# A minibinder interface with Chitinophaga immunity protein 40

Target sequence: MNKVEQIFVEEALERGGLLLYTREIALKFVKECRNENIHLLGIDGFFLIDNSTQPSMADSIDFSSLFFEGDVYKKAIDFLEKRPIGMFFEIICE

Starting binder sequence: SKAQERIVNQAINYASWLLKHPGDEEAKAAVEILKPKLEEVMAQPQSPEVKALVAKAQSILKKLD

Here is the predicted structure of the unmutated complex.
């Protein structure tokens, strides 16, 4: 578990082995990754429905490409700001 | 690697959801996108952690047949 994951683990909602964050906390997580130079690999979106956790491919983004242009952190922030209200997120990083 | 783990975990998540919701066309499409990515992970050297996740993913995918 890297430094940023350690900072935010207590703010996660744990569901079926997933550590999920609200948009507000996910934004803070991404900004702390930028501050600590922690490499982002992706963000995966989920809807929480009763006792189920629904993954959403349309609300997921991949940063692992070597040819990814631009500021990954800015793109992650823009991505999170455009997700539907009430979504939760898993953040994958190095 | 963490990138390999993410691909395999995505496959687990979508296949598990589809097993409970077999009419979900978006989940069906996601599983079909992830299958060749899972095959690519299987074609590379894998840590014990990735191997365990791959076995879990394959078990769930088999239940969809």
């Amino acid at each position: 578990m890297n430094k940023v994951e350690q900072i935010f683990v207590e703010e996660a909602l744990e569901r079926g082995g997933l550590l999920l964050y609200t948009r507000e906390i996910a934004l803070k997580f991404v900004k702390e990754c930028r501050n600590e130079n922690i490499h982002l690999l992706g963000i995966d979106g989920f809807f929480l429905i009763d006792n189920s956790t629904q993954p959403s491919m349309a609300d997921s983004i991949d940063f692992s490409s070597l040819f990814f242009e631009g500021d990954v952190y800015k793109k992650a922030i823009d991505f999170l700001e455009k997700r539907p209200i009430g979504m939760f997120f898993e953040i994958i990083c190095e | 690697s963490k990138a390999q783990e993410r691909i395999v975990n995505q496959a687990i998540n979508y296949a598990s959801w589809l097993l409970k919701h077999p009419g979900d066309e978006e989940a069906k499409a996601a599983v079909e996108i992830l299958k060749p990515k899972l095959e690519e992970v299987m074609a590379q050297p894998q840590s014990p952690e990735v191997k365990a996740l791959v076995a879990k993913a394959q078990s769930i995918l088999k239940k969809l047949d």

The target is immunity protein 40 of a polymorphic toxin system from Chitinophaga, and the 65-residue minibinder meets it mainly through helix 1. Binder Lys2, Arg6 and Gln10 face strands where target Leu41 and Ile92 lie near the acidic Asp44 and Asp62. Binder Asn13, Tyr14 and Trp17 cover the target from Ser52 to Met57, while Ala30 and Leu34 reach Met57 from helix 2.

All structures and binding effects are computed, and none is measured. Each design is compared with the template, the best design up to that point.

## The target-facing side of helix 1

Relative to the starting template, R6V greatly weakens the predicted association. Binder Arg6 forms salt bridges with target Asp44 and Asp62, hydrogen-bonds to the Ile61 backbone, and rests against Gly42 and Ile92. The variant has no reliable modelled placement, plausibly because valine lacks both the reach and the charge for this network.

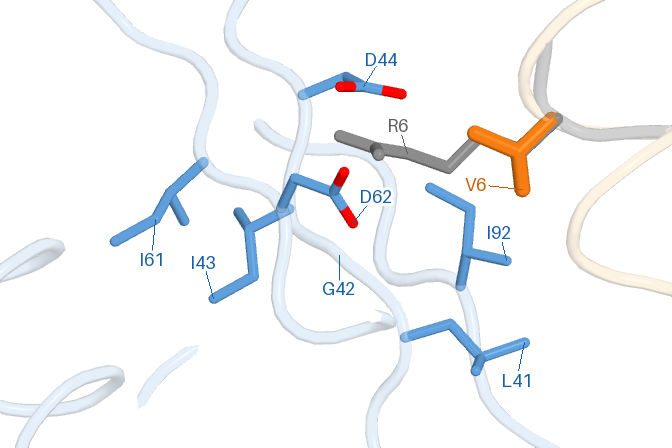
R6V overlaid on the template's pose, with the old side chain gray, the new one orange, and target residues, including Asp44, Asp62 and Ile92, blue. Here and below, any dashes link polar atoms that lie close in one sampled model; the discussion ignores those that don't recur across predictions.

The design carrying Q10R+N13F+Y14H is predicted to bind more tightly and becomes the template. Binder Arg10 replaces a hydrogen bond to target Asp44 with a salt bridge and also lies against Met57. Where binder Asn13 touched only target Pro55, Phe13 adds Gly16, Leu18, Phe46 and Thr53, a largely nonpolar patch suited to an aromatic ring.

Binder His14 keeps the tyrosine's packing on target Pro55, Ser56 and Met57 but loses its hydrogen bonds to the backbone. Binder Asn9 and Ile33 gain contact with target Leu18 and Met57, respectively. The salt bridge and added packing may both help, but the mutations cannot be credited separately.

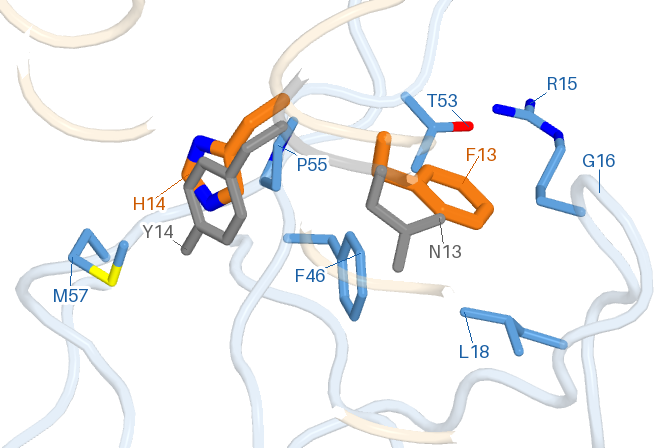
N13F and Y14H beside target Leu18, Phe46, Pro55 and Met57.

With A3L, the modelled complex seems more tightly bound, and the mutation is carried forward. Binder Ala3 only grazes target Leu41, whereas leucine settles against both Leu41 and Ser64. The longer side chain probably buries surface that a methyl group leaves exposed.

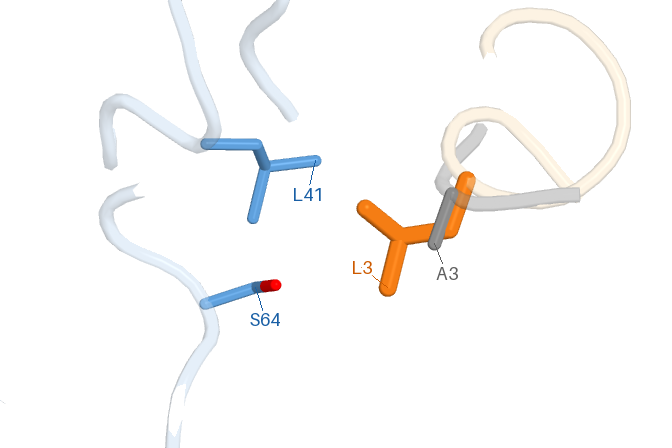
A3L beside target Leu41 and Ser64.

## Helix 3, helix 2 and the central contacts

E49K leaves the predicted association about the same and is not retained. Neither glutamate nor lysine at this helix 3 position keeps contact with the target, which may be why reversing the charge matters so little.

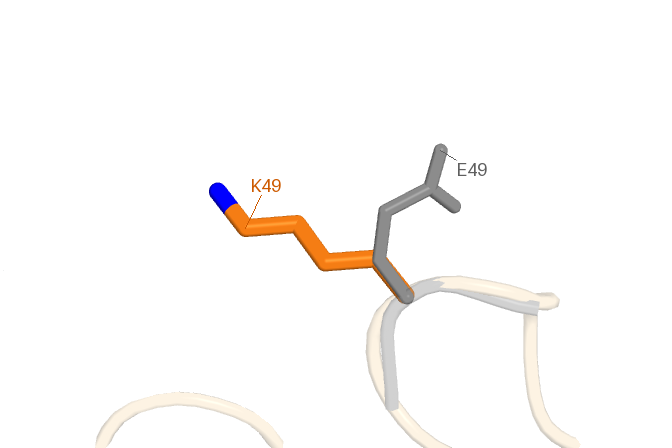
E49K, with no target residue near enough to draw.

The R6N+A30Y+I33V design is predicted to bind far more loosely than the template. It has no dependable pose from which to read new contacts. Asparagine is polar but cannot reproduce the salt bridges of binder Arg6, and both helix 2 mutations alter side chains that rest on target Met57. Losing arginine may be sufficient, so the cost of the other changes is unknown.

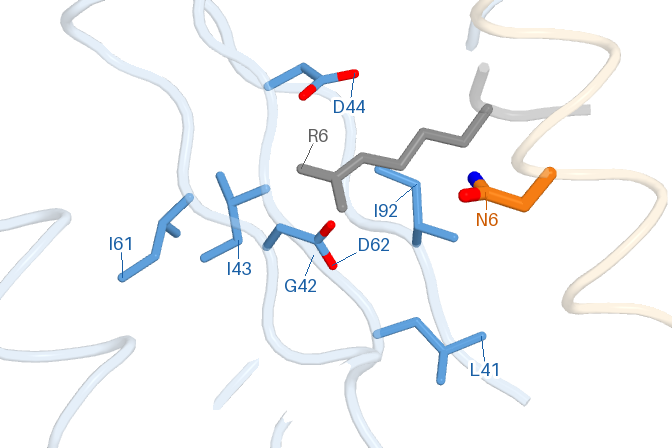
R6N near target Asp44, Ile61, Asp62 and Ile92.

With R6V+N9R+A30L, the computed complex seems much more loosely bound. In the template, binder Asn9 touches target Leu18 and binder Ala30 touches target Met57, but the variant's geometry is uncertain. R6V is already damaging alone, and an arginine roughly one helical turn away does not rescue it in this combination.

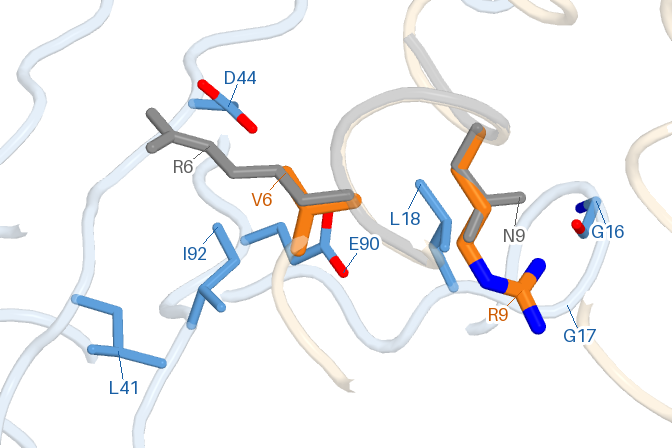
R6V and N9R overlaid on the template's pose, near target Leu18, Asp44, Glu90 and Ile92.

Relative to the template, F13S+H14W+A55E sharply weakens the predicted association. Binder Ser13 keeps only target Pro55 from the patch that phenylalanine covers. Binder Trp14 meets the same residues as histidine, and position 55 in helix 3 makes no lasting contact before or after. Elsewhere, binder Arg10 loses target Met57, while binder Arg6 gains a hydrogen bond to the target Leu41 backbone. Uncovering the nonpolar patch is the likeliest cause, although F13S is not tested alone.

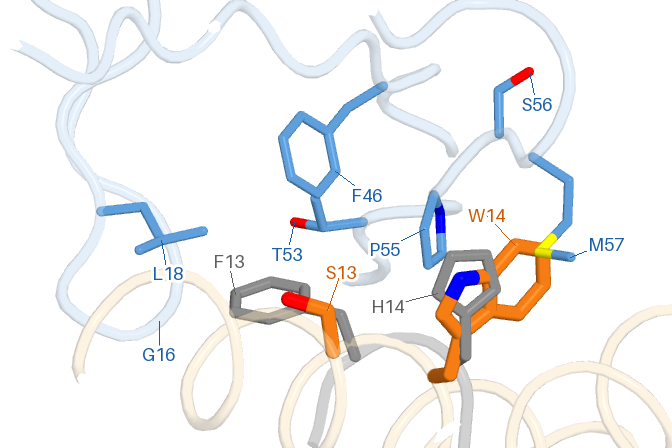
F13S and H14W beside target Leu18, Phe46, Pro55 and Met57.

## Helix 1 in and around the contact face

The I7T+V8A+K20E design is predicted to bind more tightly and becomes the template. None of these helix 1 positions touches the target consistently, with either the old or the new side chains. Binder Arg10 gains a hydrogen bond to target Ser60, which may reflect an indirect adjustment, but the contacts do not explain how the mutations help.

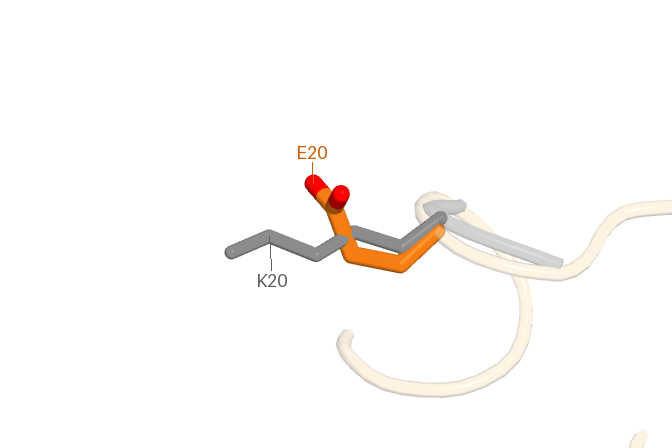
K20E, with no target residue within drawing distance.

With R6M+N9V+F13R, the modelled complex seems far more loosely bound. Binder Met6 lies against target Leu41 and Ile92 without arginine's polar bonds, and binder Val9 loses the contact with target Leu18. Binder Arg13 forms salt bridges with target Asp44 and Glu90 but retains only Phe46 and Pro55 from the ring's footprint.

Other contacts rearrange too. Binder Lys2 trades a salt bridge to target Glu5, present in this template, for packing on Leu41. Binder Arg10 leaves target Met57 and Ser60 for the Ile61 backbone, and binder Asp24 hydrogen-bonds to target Gln54. The new polar contacts apparently fail to repay what is lost.

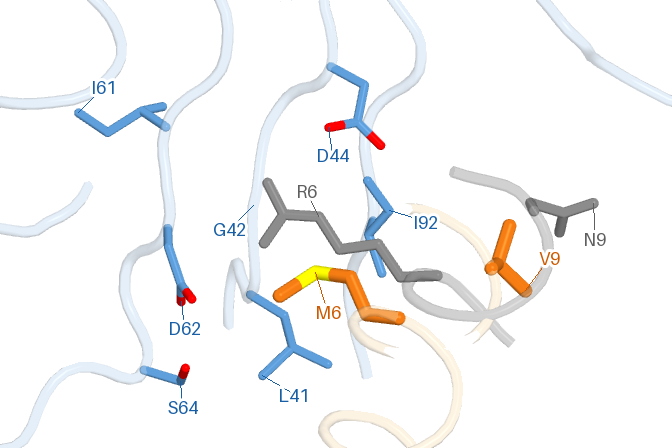
R6M and N9V near target Leu41, Asp44, Asp62 and Ile92.

R6V+N9F+H14F greatly weakens the predicted association. Phenylalanines replace binder residues that touch target Leu18 and the Pro55 to Met57 stretch, but the variant cannot be placed with confidence. Added hydrophobic area does not appear to compensate for removing binder Arg6.

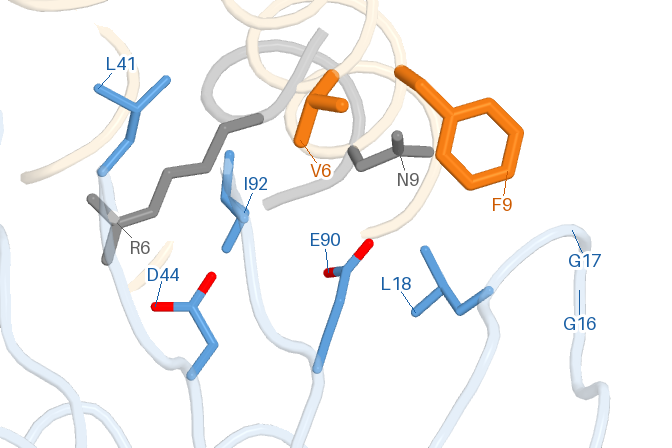
R6V and N9F near target Leu18, Leu41, Asp44 and Ile92.

The R6M+F13Y+W17L design is expected to bind much more loosely than the template. Besides removing the charge at binder position 6, it adds a hydroxyl to the ring at 13 and shrinks the side chain at 17, which spans target Ser52 to Pro55. No trustworthy pose emerges, and these effects cannot be separated.

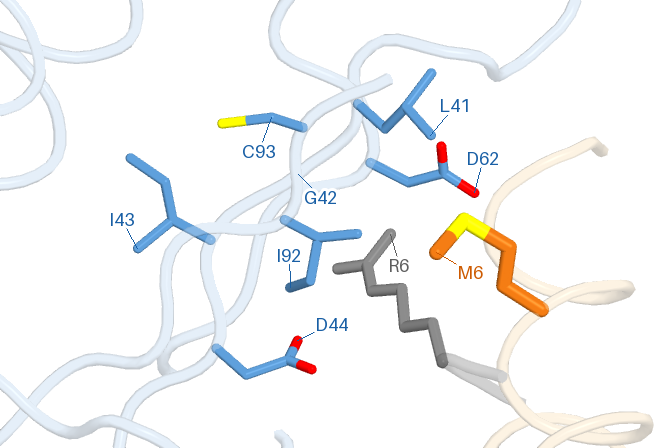
R6M near target Leu41, Asp44, Asp62 and Ile92.

## The binder's N-terminal end and the target's acidic residues

With K2I, the computed complex seems far more loosely bound. In the template, binder Lys2 pairs with target Glu5 and hydrogen-bonds to the Cys93 backbone. An isoleucine side chain can do neither, and the variant's placement is uncertain. This single mutation suggests that the lysine's polar contacts help secure the end of helix 1.

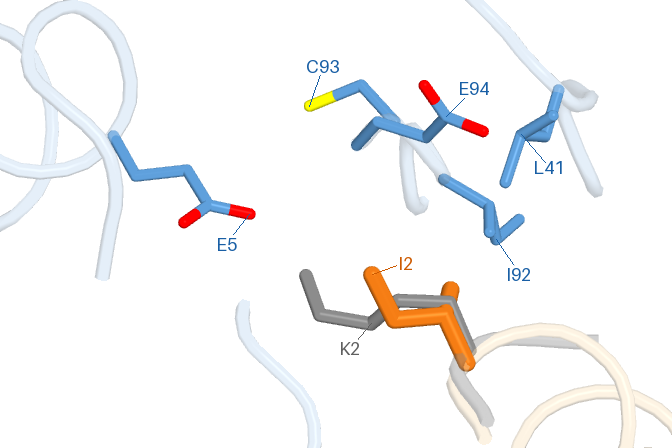
K2I near target Glu5, Leu41 and Cys93.

Relative to the template, R6L+F13L+L34E severely weakens the predicted association. It removes the salt bridges of binder Arg6, replaces the ring at 13 with a smaller side chain, and puts a charge where binder Leu34 meets target Met57. Each change could be unfavorable, but there is no reliable pose to examine.

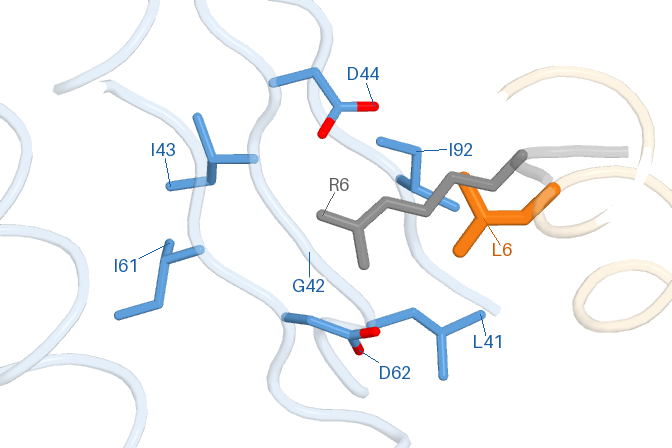
R6L near target Gly42, Asp44, Asp62 and Ile92.

The design with R6L alone is also predicted to bind far more loosely. Binder Leu6 sits against target Leu41 and Ile92, but the bonds to Asp44, Asp62 and Ile61 disappear. Binder Lys2 also leaves target Glu5 and Cys93 for Leu41, and binder Asn9 loses target Leu18. Together with R6V, this suggests that nonpolar packing cannot replace arginine's network, which may also hold neighboring contacts in register.

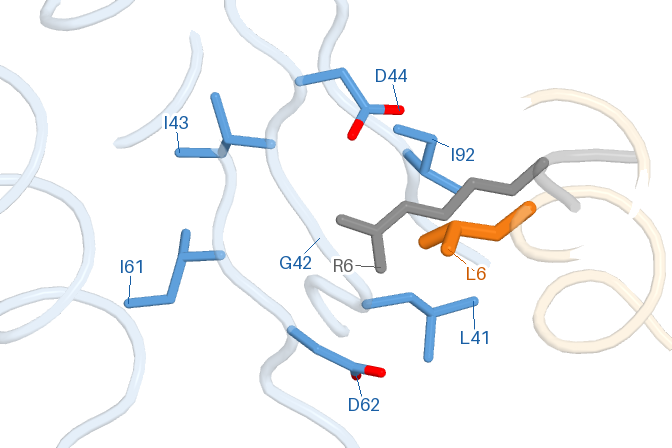
R6L beside target Leu41, Asp44, Ile61, Asp62 and Ile92.

With R10A+D24E+A30G, the modelled complex seems much more loosely bound. Alanine cannot supply binder Arg10's salt bridge to target Asp44 or its hydrogen bond to Ser60. Glycine removes the methyl group that binder Ala30 sets against target Met57, while Asp24, in a binder loop, only brushes target Gln54. Losing Arg10 is a plausible main cause, but it is not isolated and the pose is unresolved.

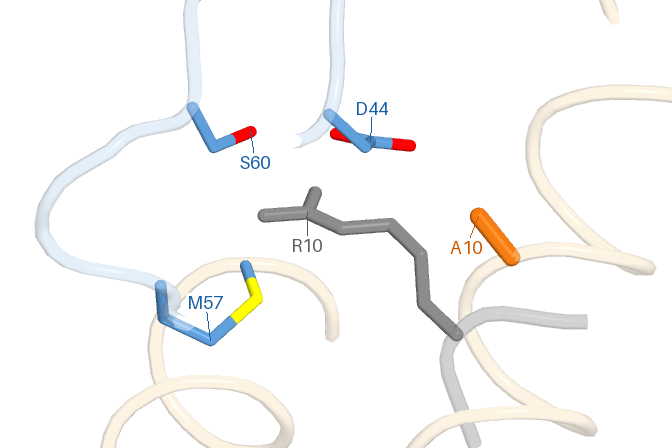
R10A near target Asp44, Met57 and Ser60.

R6L+F13Y+H14R greatly weakens the predicted association. Both binder rings at 13 and 14, which meet target Pro55, are changed, and no convincing placement results. Because R6L alone carries a large penalty, this design says little about tyrosine at 13 or arginine at 14.

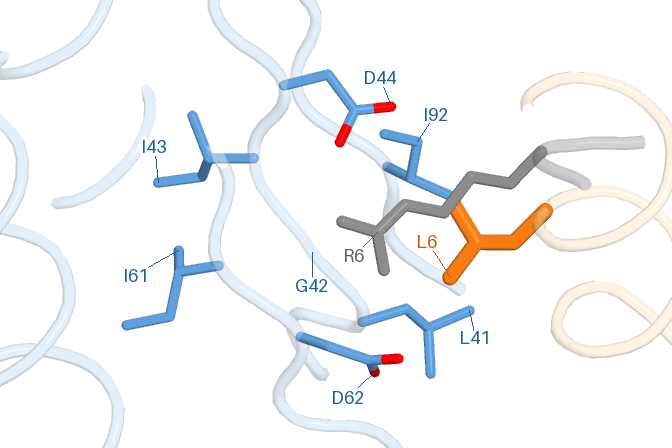
R6L near target Asp44, Ile61 and Asp62.

## The whole interface

The best design carries A3L+I7T+V8A+Q10R+N13F+Y14H+K20E. It is predicted to bind far better than the starting binder, and its interface is modelled with confidence.

Final binder sequence: SKLQERTANRAIFHASWLLEHPGDEEAKAAVEILKPKLEEVMAQPQSPEVKALVAKAQSILKKLD

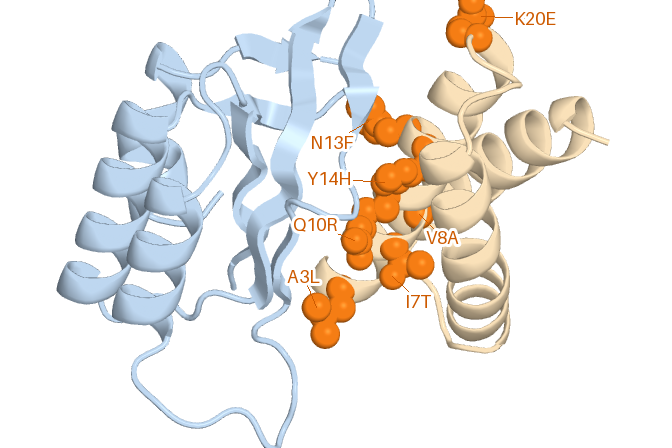
The final complex, with the target pale blue, the binder pale orange, and side chains that differ from the start as orange spheres.

The predictions favor a helix with long, positively charged side chains toward one end and aromatic rings further along. Binder Arg6, which engages target Asp44 and Asp62, and binder Lys2, which engages target Glu5, are each supported by single mutations. So is the larger nonpolar Leu3, against target Leu41 and Ser64.

Combined mutations support binder Arg10 beside target Asp44 and Ser60, and binder Phe13 over target Leu18, Phe46 and Pro55. Binder His14 and Trp17, with the nonpolar Ala30 and Leu34, cover the target from Ser52 to Met57, though their individual importance is untested. Binder Thr7, Ala8 and Glu20 are favored only as a group.

The predictions argue against uncharged replacements at binder positions 2 and 6 and, less directly, against small side chains at 10 and 13. None of the charges or hydrophobic groups added elsewhere makes up for losing Arg6.